Side-chain changes in a nanobody directed at thiosulfate sulfurtransferase GlpE

The site on the thiosulfate sulfurtransferase GlpE posed a mixed chemical problem. Its helices and loops presented small nonpolar side chains, aromatic rings, charges and exposed backbone, and a binder had to cover the greasy parts without stranding polar groups. All structures and outcomes below came from computation, with nothing measured.

Target sequence: MKTPHDLVLAAKQTVLEIPIDKAPAVIAQNDVLIDVREAEEFQSGHLPGAIHMSRGMLEFKLAANPQYQSRDLKITLYCKTSGRAALCAQSLKEMGYSHVSSIAGGFDAWQAAGFHVEKPVAPSFD

Starting nanobody: EVQLVESGGGVVQPGGSLRLSCVASRIDFSSSLSAWYRQTPGNQRDWLATITYNGRTYYADSVKGRFTVSRDNAKNTVYLQMNSLRPEDTALYYCRDFSRNYWGQGTLVTVSS

Backbone model:
């Protein structure tokens, strides 16, 4: 019988986790930064440059948008800590994305490292 | 609207120096993540350097030791100081701000004798 922790440990064996101290450089080098948390988490604050695709919708949103369909796309994922992002990264590798990484420690590690946290821009007034 | 404007490009001899500037309207660079890139025709943009809002810097191996990214919060400007320029540094140079995933229009640097 497998627990969620067992699934995450297995996923992490095949997923490139980026140490938080290197995350700003990796985000800048990669093509897209995706926050796989729930919408309320994203609205309360997210990494600069992140777009939102919840874990439950990630594979479908990537498949539906031509901008994200190339399997050479360099994707960085994060969640609150590490579990959801690891599972997502494994799923994307099964879909054939060859350049998928996740941020070790996720949003919490980013915030604890003292990096900037952003909120979504309100519509209509920029 | 938000606009990023790069400047400081031009023609320079090998071994020369240039300082590129990136000025933004309606974005506060002191609270943002910013980066410099360059692009030659027919190629993807190459990442060069990143500066965090706390002033931490990161560099691509190809430019480490020659290029320096910095920020002047009073002028709301991010700089790329380029020293010991080589012909392979010839490219269109872009700044990017991650608060809105915005790119500037680029400034051309040509390194030739």
């Amino acid at each position: 019988m497998k627990t969620p922790h067992d699934l995450v440990l297995a996923a992490k064996q095949t997923v490139l986790e980026i140490p938080i101290d290197k995350a700003p450089a990796v985000i800048a080098q990669n093509d897209v930064l995706i926050d796989v948390r729930e919408a309320e988490e994203f609205q309360s604050g997210h990494l600069p440059g992140a777009i939102h695709m919840s874990r439950g919708m990630l594979e479908f949103k990537l498949a539906a948008n031509p901008q994200y369909q190339s399997r050479d796309l360099k994707i960085t994922l994060y969640c609150k800590t590490s579990g959801r992002a690891a599972l997502c990264a494994q799923s994307l590798k099964e879909m054939g994305y060859s350049h998928v990484s996740s941020i070790a420690g996720g949003f919490d590690a980013w915030q604890a490292a003292g990096f900037h946290v952003e909120k979504p821009v309100a519509p209509s007034f920029d | 609207e938000v606009q990023l404007v790069e400047s400081g490009g031009g023609v320079v001899q090998p071994g020369g120096s240039l300082r590129l500037s990136c000025v933004a309207s309606r974005i506060d660079f002191s609270s943002s993540l910013s980066a410099w890139y360059r692009q030659t025709p027919g190629n993807q943009r190459d990442w060069l350097a990143t500066i965090t809002y706390n002033g931490r810097t990161y560099y691509a191996d190809s430019v480490k030791g020659r290029f320096t990214v910095s920020r002047d919060n009073a002028k709301n400007t991010v700089y790329l100081q380029m020293n010991s320029l080589r012909p392979e540094d010839t490219a269109l140079y872009y700044c990017r701000d991650f608060s809105r995933n915005y790119w500037g229009q680029g400034t051309l640097v040509t390194v030739s004798s």

Numbering ran sequentially along each chain rather than by an antibody scheme. Mutated positions belong to the nanobody, and the residues they touched belong to the target. Each mutant was made from and compared with the template, the best design up to that point, which stayed unchanged unless stated.

The first mutation was phenylalanine 98 to tryptophan, in CDR3. Phe98 lay against target Ile27, Ala28 and Pro48 and made a backbone hydrogen bond with Gly49. The change was computed to be strongly unfavorable. No reliable binding geometry emerged, perhaps because the larger ring did not fit.

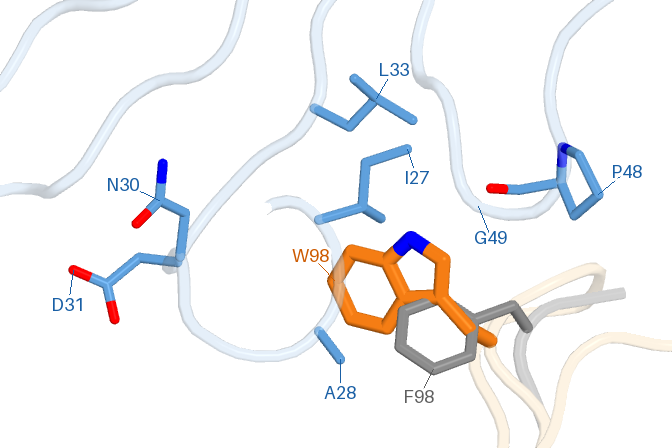
Phenylalanine 98 to tryptophan, overlaid on the template pose near target Ile27, Ala28 and Pro48, with the old side chain gray, the new one orange and target residues blue. The close-ups each come from a single predicted structure, whose polar contacts are dashed; the discussion ignores those that don't recur across predictions.

In CDR2, asparagine 54 to serine was paired with arginine 56 to serine. Asn54 hydrogen-bonded to the Gly114 backbone, while Arg56 grazed Asp21 and Phe115. This pair was computed to be highly unfavorable and left the pose uncertain. The serines may have lacked reach, though their effects could not be separated.

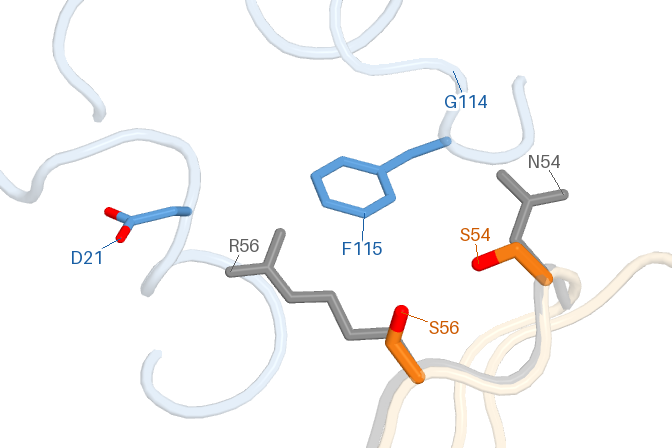
Serines at 54 and 56, overlaid on the template pose near target Asp21, Gly114 and Phe115.

Another mutant combined threonine 50 to isoleucine, tyrosine 53 to glutamate and arginine 56 to glycine. Thr50 rested on Pro24, Tyr53 on His116, and Arg56 lightly on Asp21 and Phe115. The computed effect was very unfavorable. With no dependable pose, no single mutation could be blamed.

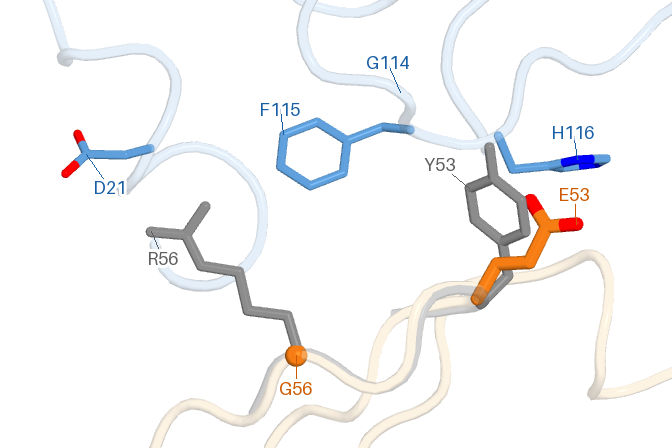
Glutamate 53 and glycine 56, overlaid on the template pose near target Asp21, Phe115 and His116.

Tyrosine 58 to aspartate altered a CDR2 residue that hydrogen-bonded to the Asp21 backbone and covered Pro24 and Ala25. It was computed to be strongly unfavorable. The complex was poorly defined, plausibly because a short acid could not cover the nonpolar patch and brought negative charge near target Asp21.

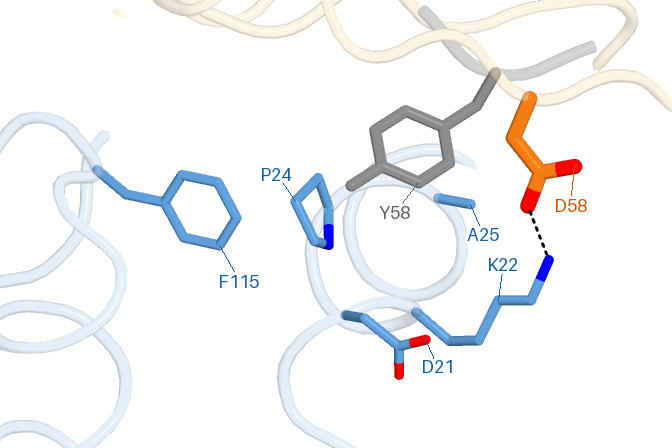
Tyrosine 58 to aspartate beside target Asp21, Pro24 and Ala25.

Tyrosine 58 to tryptophan changed the same residue, with its contacts to Asp21, Pro24 and Ala25. This mutation was computed to be strongly favorable and became the template. Trp58 kept those contacts and also reached Phe115, although nanobody Thr52 left Pro24 and Asn54 lost its bond to Gly114. The indole probably covered more nonpolar surface while still supplying a hydrogen-bond donor.

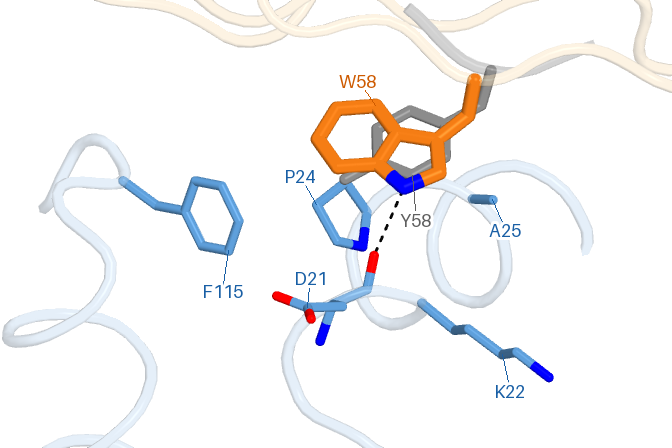
Tyrosine 58 to tryptophan beside target Asp21, Pro24, Ala25 and Phe115.

Arginine 56 to isoleucine replaced a side chain that now lay against Phe115. The result was computed to be unfavorable. Ile56 only brushed the ring, suggesting that the long arginine reached it better than a short, branched hydrocarbon.

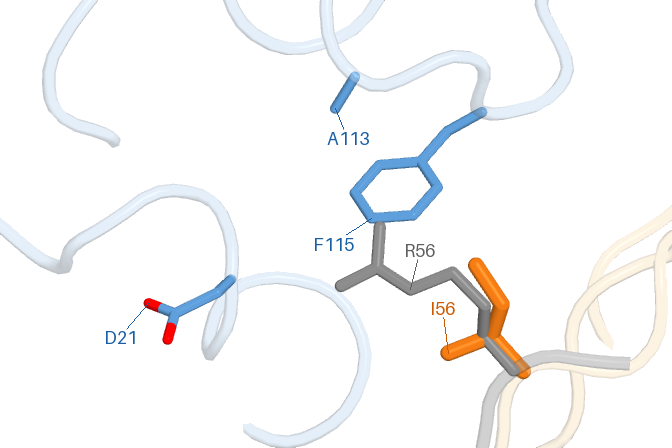
Arginine 56 to isoleucine near target Asp21, Ala113 and Phe115.

In CDR1, leucine 33 to isoleucine changed a residue nestled against Pro48 and Trp110. Computation found it strongly unfavorable, and no trustworthy pose was obtained. Because the two are isomers, the position of the branch probably mattered.

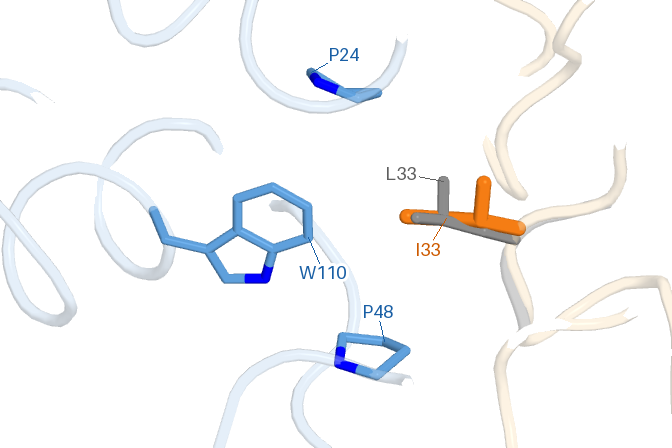
Leucine 33 to isoleucine near target Pro24, Pro48 and Trp110.

Serine 31 to alanine, leucine 33 to phenylalanine and arginine 56 to glutamine were introduced together. Ser31 made a backbone hydrogen bond to His116, Leu33 touched Pro48 and Trp110, and Arg56 touched Phe115. The set was computed to be highly unfavorable, with an unresolved pose. Crowding at 33 and lost reach at 56 were both possible causes.

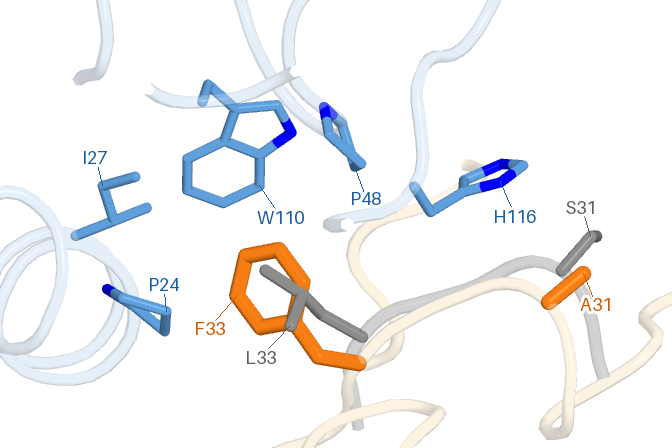
Phenylalanine 33 and alanine 31 near target Pro48, Trp110 and His116.

Tyrosine 53 to tryptophan, arginine 56 to glycine and serine 99 to methionine altered contacts with His116, Phe115 and Glu118, respectively, the last a hydrogen bond. The computed outcome was very unfavorable. No convincing complex formed, and the cause stayed open, although glycine could not cover Phe115 and methionine was a poor partner for a carboxylate.

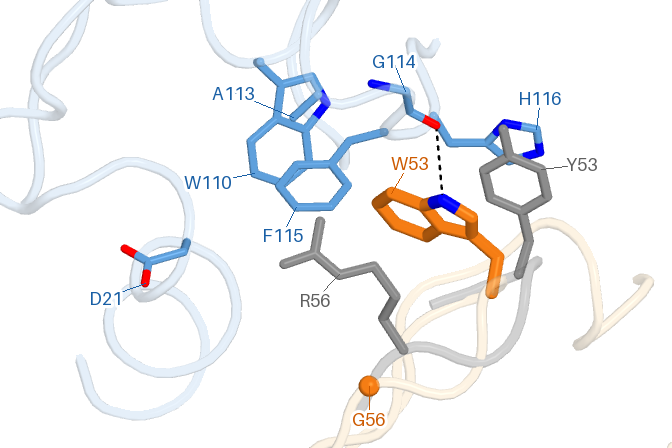
Tryptophan 53 and glycine 56 near target Gly114, Phe115 and His116.

Leucine 33 to threonine was combined with phenylalanine 98 to valine. Both original residues touched Pro48, with Leu33 also meeting Trp110, and Phe98 meeting Ile27, Ala28 and Gly49. The pair was computed to be strongly unfavorable. The nanobody shifted, placing Thr33 on Pro24 and leaving Val98 on Ile27 and Ala28. Its Arg100 and Asn101 gained contacts with target His116 and Gly49, but Trp47 left Ala25, Arg56 left Phe115 and Trp58 lost its bond to Asp21. Shrinking both residues around Pro48 may have unseated the interface.

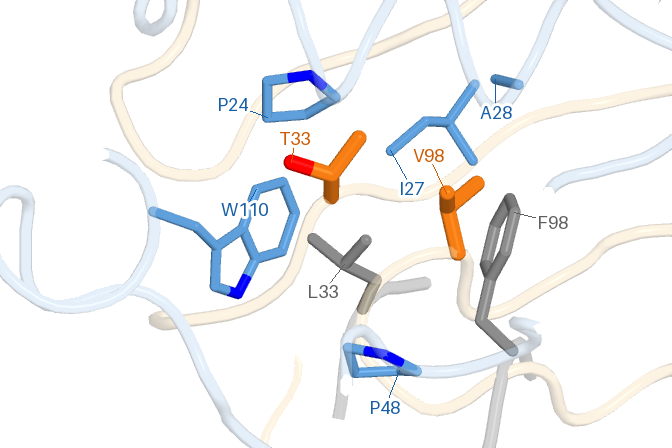
Valine 98 and threonine 33 near target Pro24, Ile27, Ala28 and Pro48.

Tryptophan 58 to arginine replaced the ring that bonded to Asp21 and spanned Pro24, Ala25 and Phe115. This was computed to be highly unfavorable, and the pose became indeterminate. Arginine can donate hydrogen bonds, so the broad aromatic face was probably what was missing.

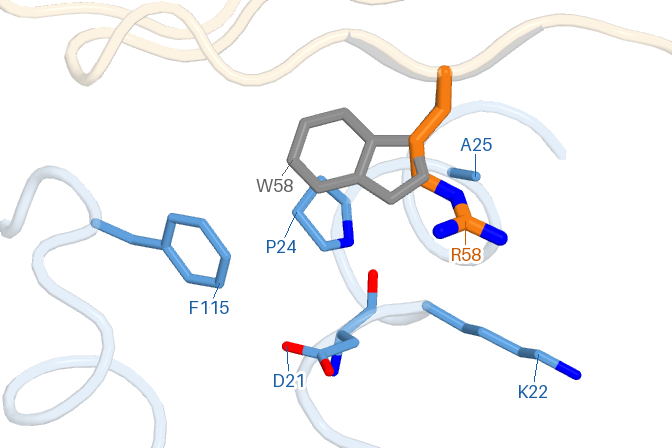
Tryptophan 58 to arginine, overlaid on the template pose near target Asp21, Pro24, Ala25 and Phe115.

A CDR1 mutant carried serine 31 to alanine, serine 32 to aspartate and leucine 33 to isoleucine. Ser31 bonded to His116, Ser32 skimmed it, and Leu33 met Pro48 and Trp110. The combination was computed to be unfavorable. Ala31 kept the backbone bond, which needed no hydroxyl, and Asp32 grazed Pro48 and His116. Ile33 retained Trp110 but lost Pro48, a possible source of the penalty. The contacts did not explain why this mutant suffered less than Ile33 alone.

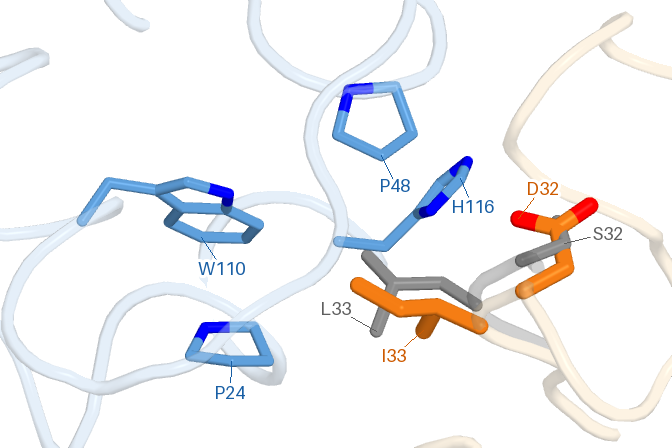
Isoleucine 33 and aspartate 32 near target Pro48, Trp110 and His116.

Serine 31 to threonine accompanied phenylalanine 98 to tyrosine. Ser31 bonded to His116, and Phe98 engaged Ile27, Ala28, Pro48 and Gly49. Together they were computed to be very unfavorable. No reliable pose was available to show which was responsible.

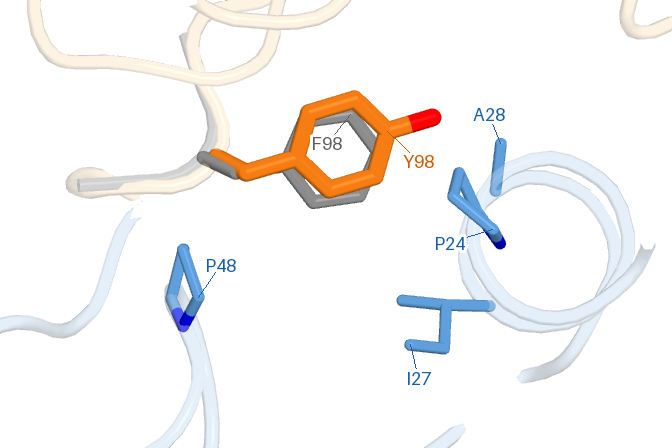
Phenylalanine 98 to tyrosine, overlaid on the template pose near target Pro24, Ile27, Ala28 and Pro48.

Phenylalanine 98 to tyrosine was then made alone, at the same contacts. It too was computed to be strongly unfavorable, again without a settled pose. The added hydroxyl thus sufficed for the loss, and as with tryptophan, this largely nonpolar spot seemed to resist a larger, more polar ring.

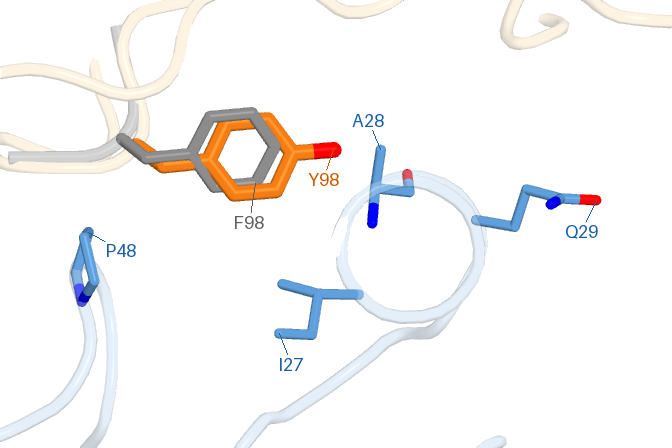
Phenylalanine 98 to tyrosine alone, overlaid on the template pose near target Ile27, Ala28, Gln29 and Pro48.

Phenylalanine 98 to isoleucine was paired with serine 99 to asparagine. Phe98 contacted Ile27, Ala28, Pro48 and Gly49, and Ser99 hydrogen-bonded to Glu118. The pair was computed to be favorable and was carried forward. Ile98 touched only Ala28, Asn99 took over Pro48, and nanobody Arg96 gained a hydrogen bond to the Ala28 backbone. CDR3 appeared to have redistributed its contacts, though neither mutation could be credited alone.

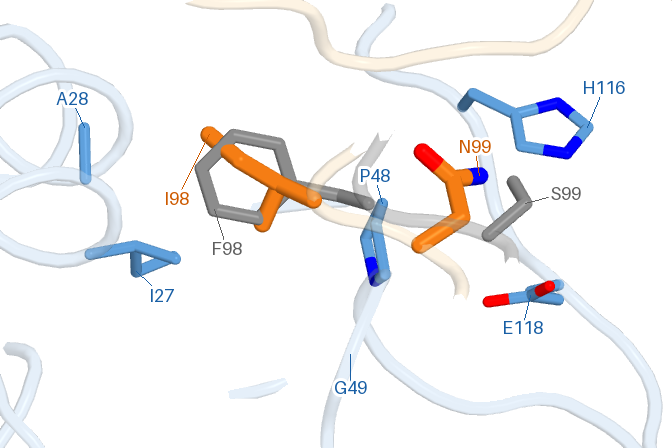
Isoleucine 98 and asparagine 99 near target Ala28, Pro48, Gly49 and Glu118.

Serine 31 to threonine, tyrosine 53 to histidine and asparagine 54 to aspartate followed. In this template Ser31 leaned on His116, Tyr53 lay against Phe115 and His116 and bonded to the Gly114 backbone, and Asn54 grazed Gly114. The computed effect was favorable, and all three entered the template. The new residues kept these contacts except the bond from position 53. Nanobody Arg56 now bonded to the Gly114 backbone, and Thr52 returned to Pro24. The smaller ring may have let CDR2 settle closer, but no mutant isolated its effect.

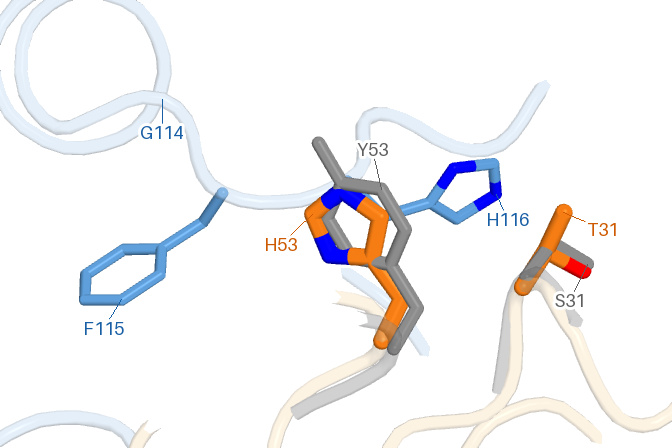
Histidine 53 and threonine 31 near target Gly114, Phe115 and His116.

Arginine 26 to lysine, threonine 52 to isoleucine and arginine 96 to serine were made together. Arg26 had no lasting contact, Thr52 touched Pro24 and Phe115, and Arg96 bonded to the Ala28 backbone. This mutant was computed to be strongly unfavorable. Lys26 and Ser96 made no stable contact, and Ile52 kept only Phe115. Nanobody Thr31, Leu33 and Thr50 lost His116, Pro48 and Pro24, respectively. Those losses apparently outweighed new contacts from Ile98 to Ile27 and from Asn99 to Gly49.

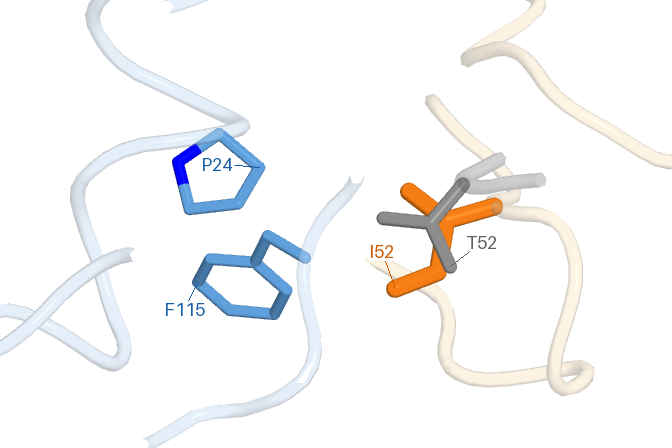
Threonine 52 to isoleucine near target Pro24 and Phe115.

Threonine 31 to aspartate changed a residue resting on His116. It was computed to be essentially neutral and was not kept. Asp31 still touched His116, while nanobody Asn99 lost its hydrogen bond and packing with Glu118. Position 31 seemed tolerant of different small side chains.

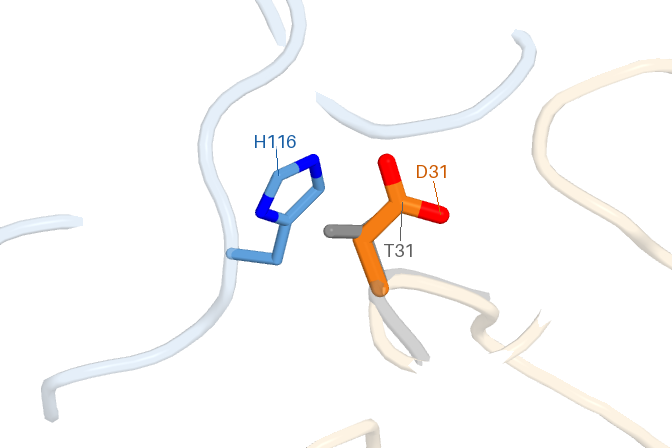
Threonine 31 to aspartate beside target His116.

Alanine 35 to leucine, arginine 56 to histidine and tryptophan 58 to tyrosine were combined. Ala35 grazed Ala28, Arg56 lay on Phe115 and bonded to the Ala113 and Gly114 backbone, and Trp58 engaged Asp21, Pro24, Ala25 and Phe115. The outcome was computed to be highly unfavorable, with no credible pose. Undoing the earlier gain at 58 probably contributed, though the other mutations may have too.

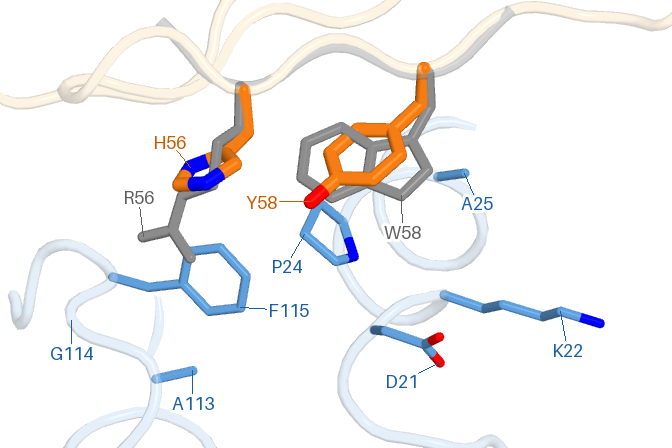
Tyrosine 58 and histidine 56, overlaid on the template pose near target Asp21, Pro24, Gly114 and Phe115.

The best design overall carried Thr31, His53, Asp54, Trp58, Ile98 and Asn99. It was computed to be far more favorable than the start, with a confidently predicted interface.

Its sequence was: EVQLVESGGGVVQPGGSLRLSCVASRIDFSTSLSAWYRQTPGNQRDWLATITHDGRTWYADSVKGRFTVSRDNAKNTVYLQMNSLRPEDTALYYCRDINRNYWGQGTLVTVSS

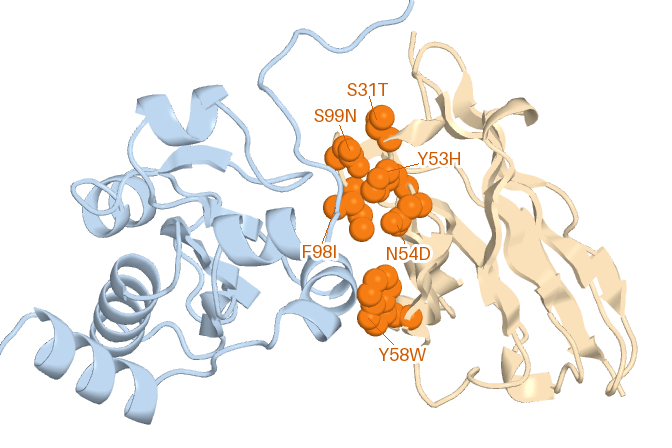
The final complex, with the target pale blue, the nanobody pale orange and side chains differing from the start as orange spheres.

The predictions favored covering the target's nonpolar patches while hydrogen-bonding to its backbone. The clearest preferences were nanobody Trp58, spanning Pro24, Ala25 and Phe115 and bonding to Asp21; the long Arg56, reaching Phe115, Ala113 and Gly114; and Leu33 against Pro48. Support for aliphatic Ile98 with polar Asn99, and for His53 with Thr31 and Asp54, came only from combinations. The modelled interface also rested on nanobody Thr50 and Thr52 at Pro24, Arg96 at Ala28, and framework Tyr37 and Trp47 around Ala28, none varied alone. The predictions argued against charged residues at 58, shorter side chains at 56, replacing leucine at 33, and tyrosine or tryptophan at 98.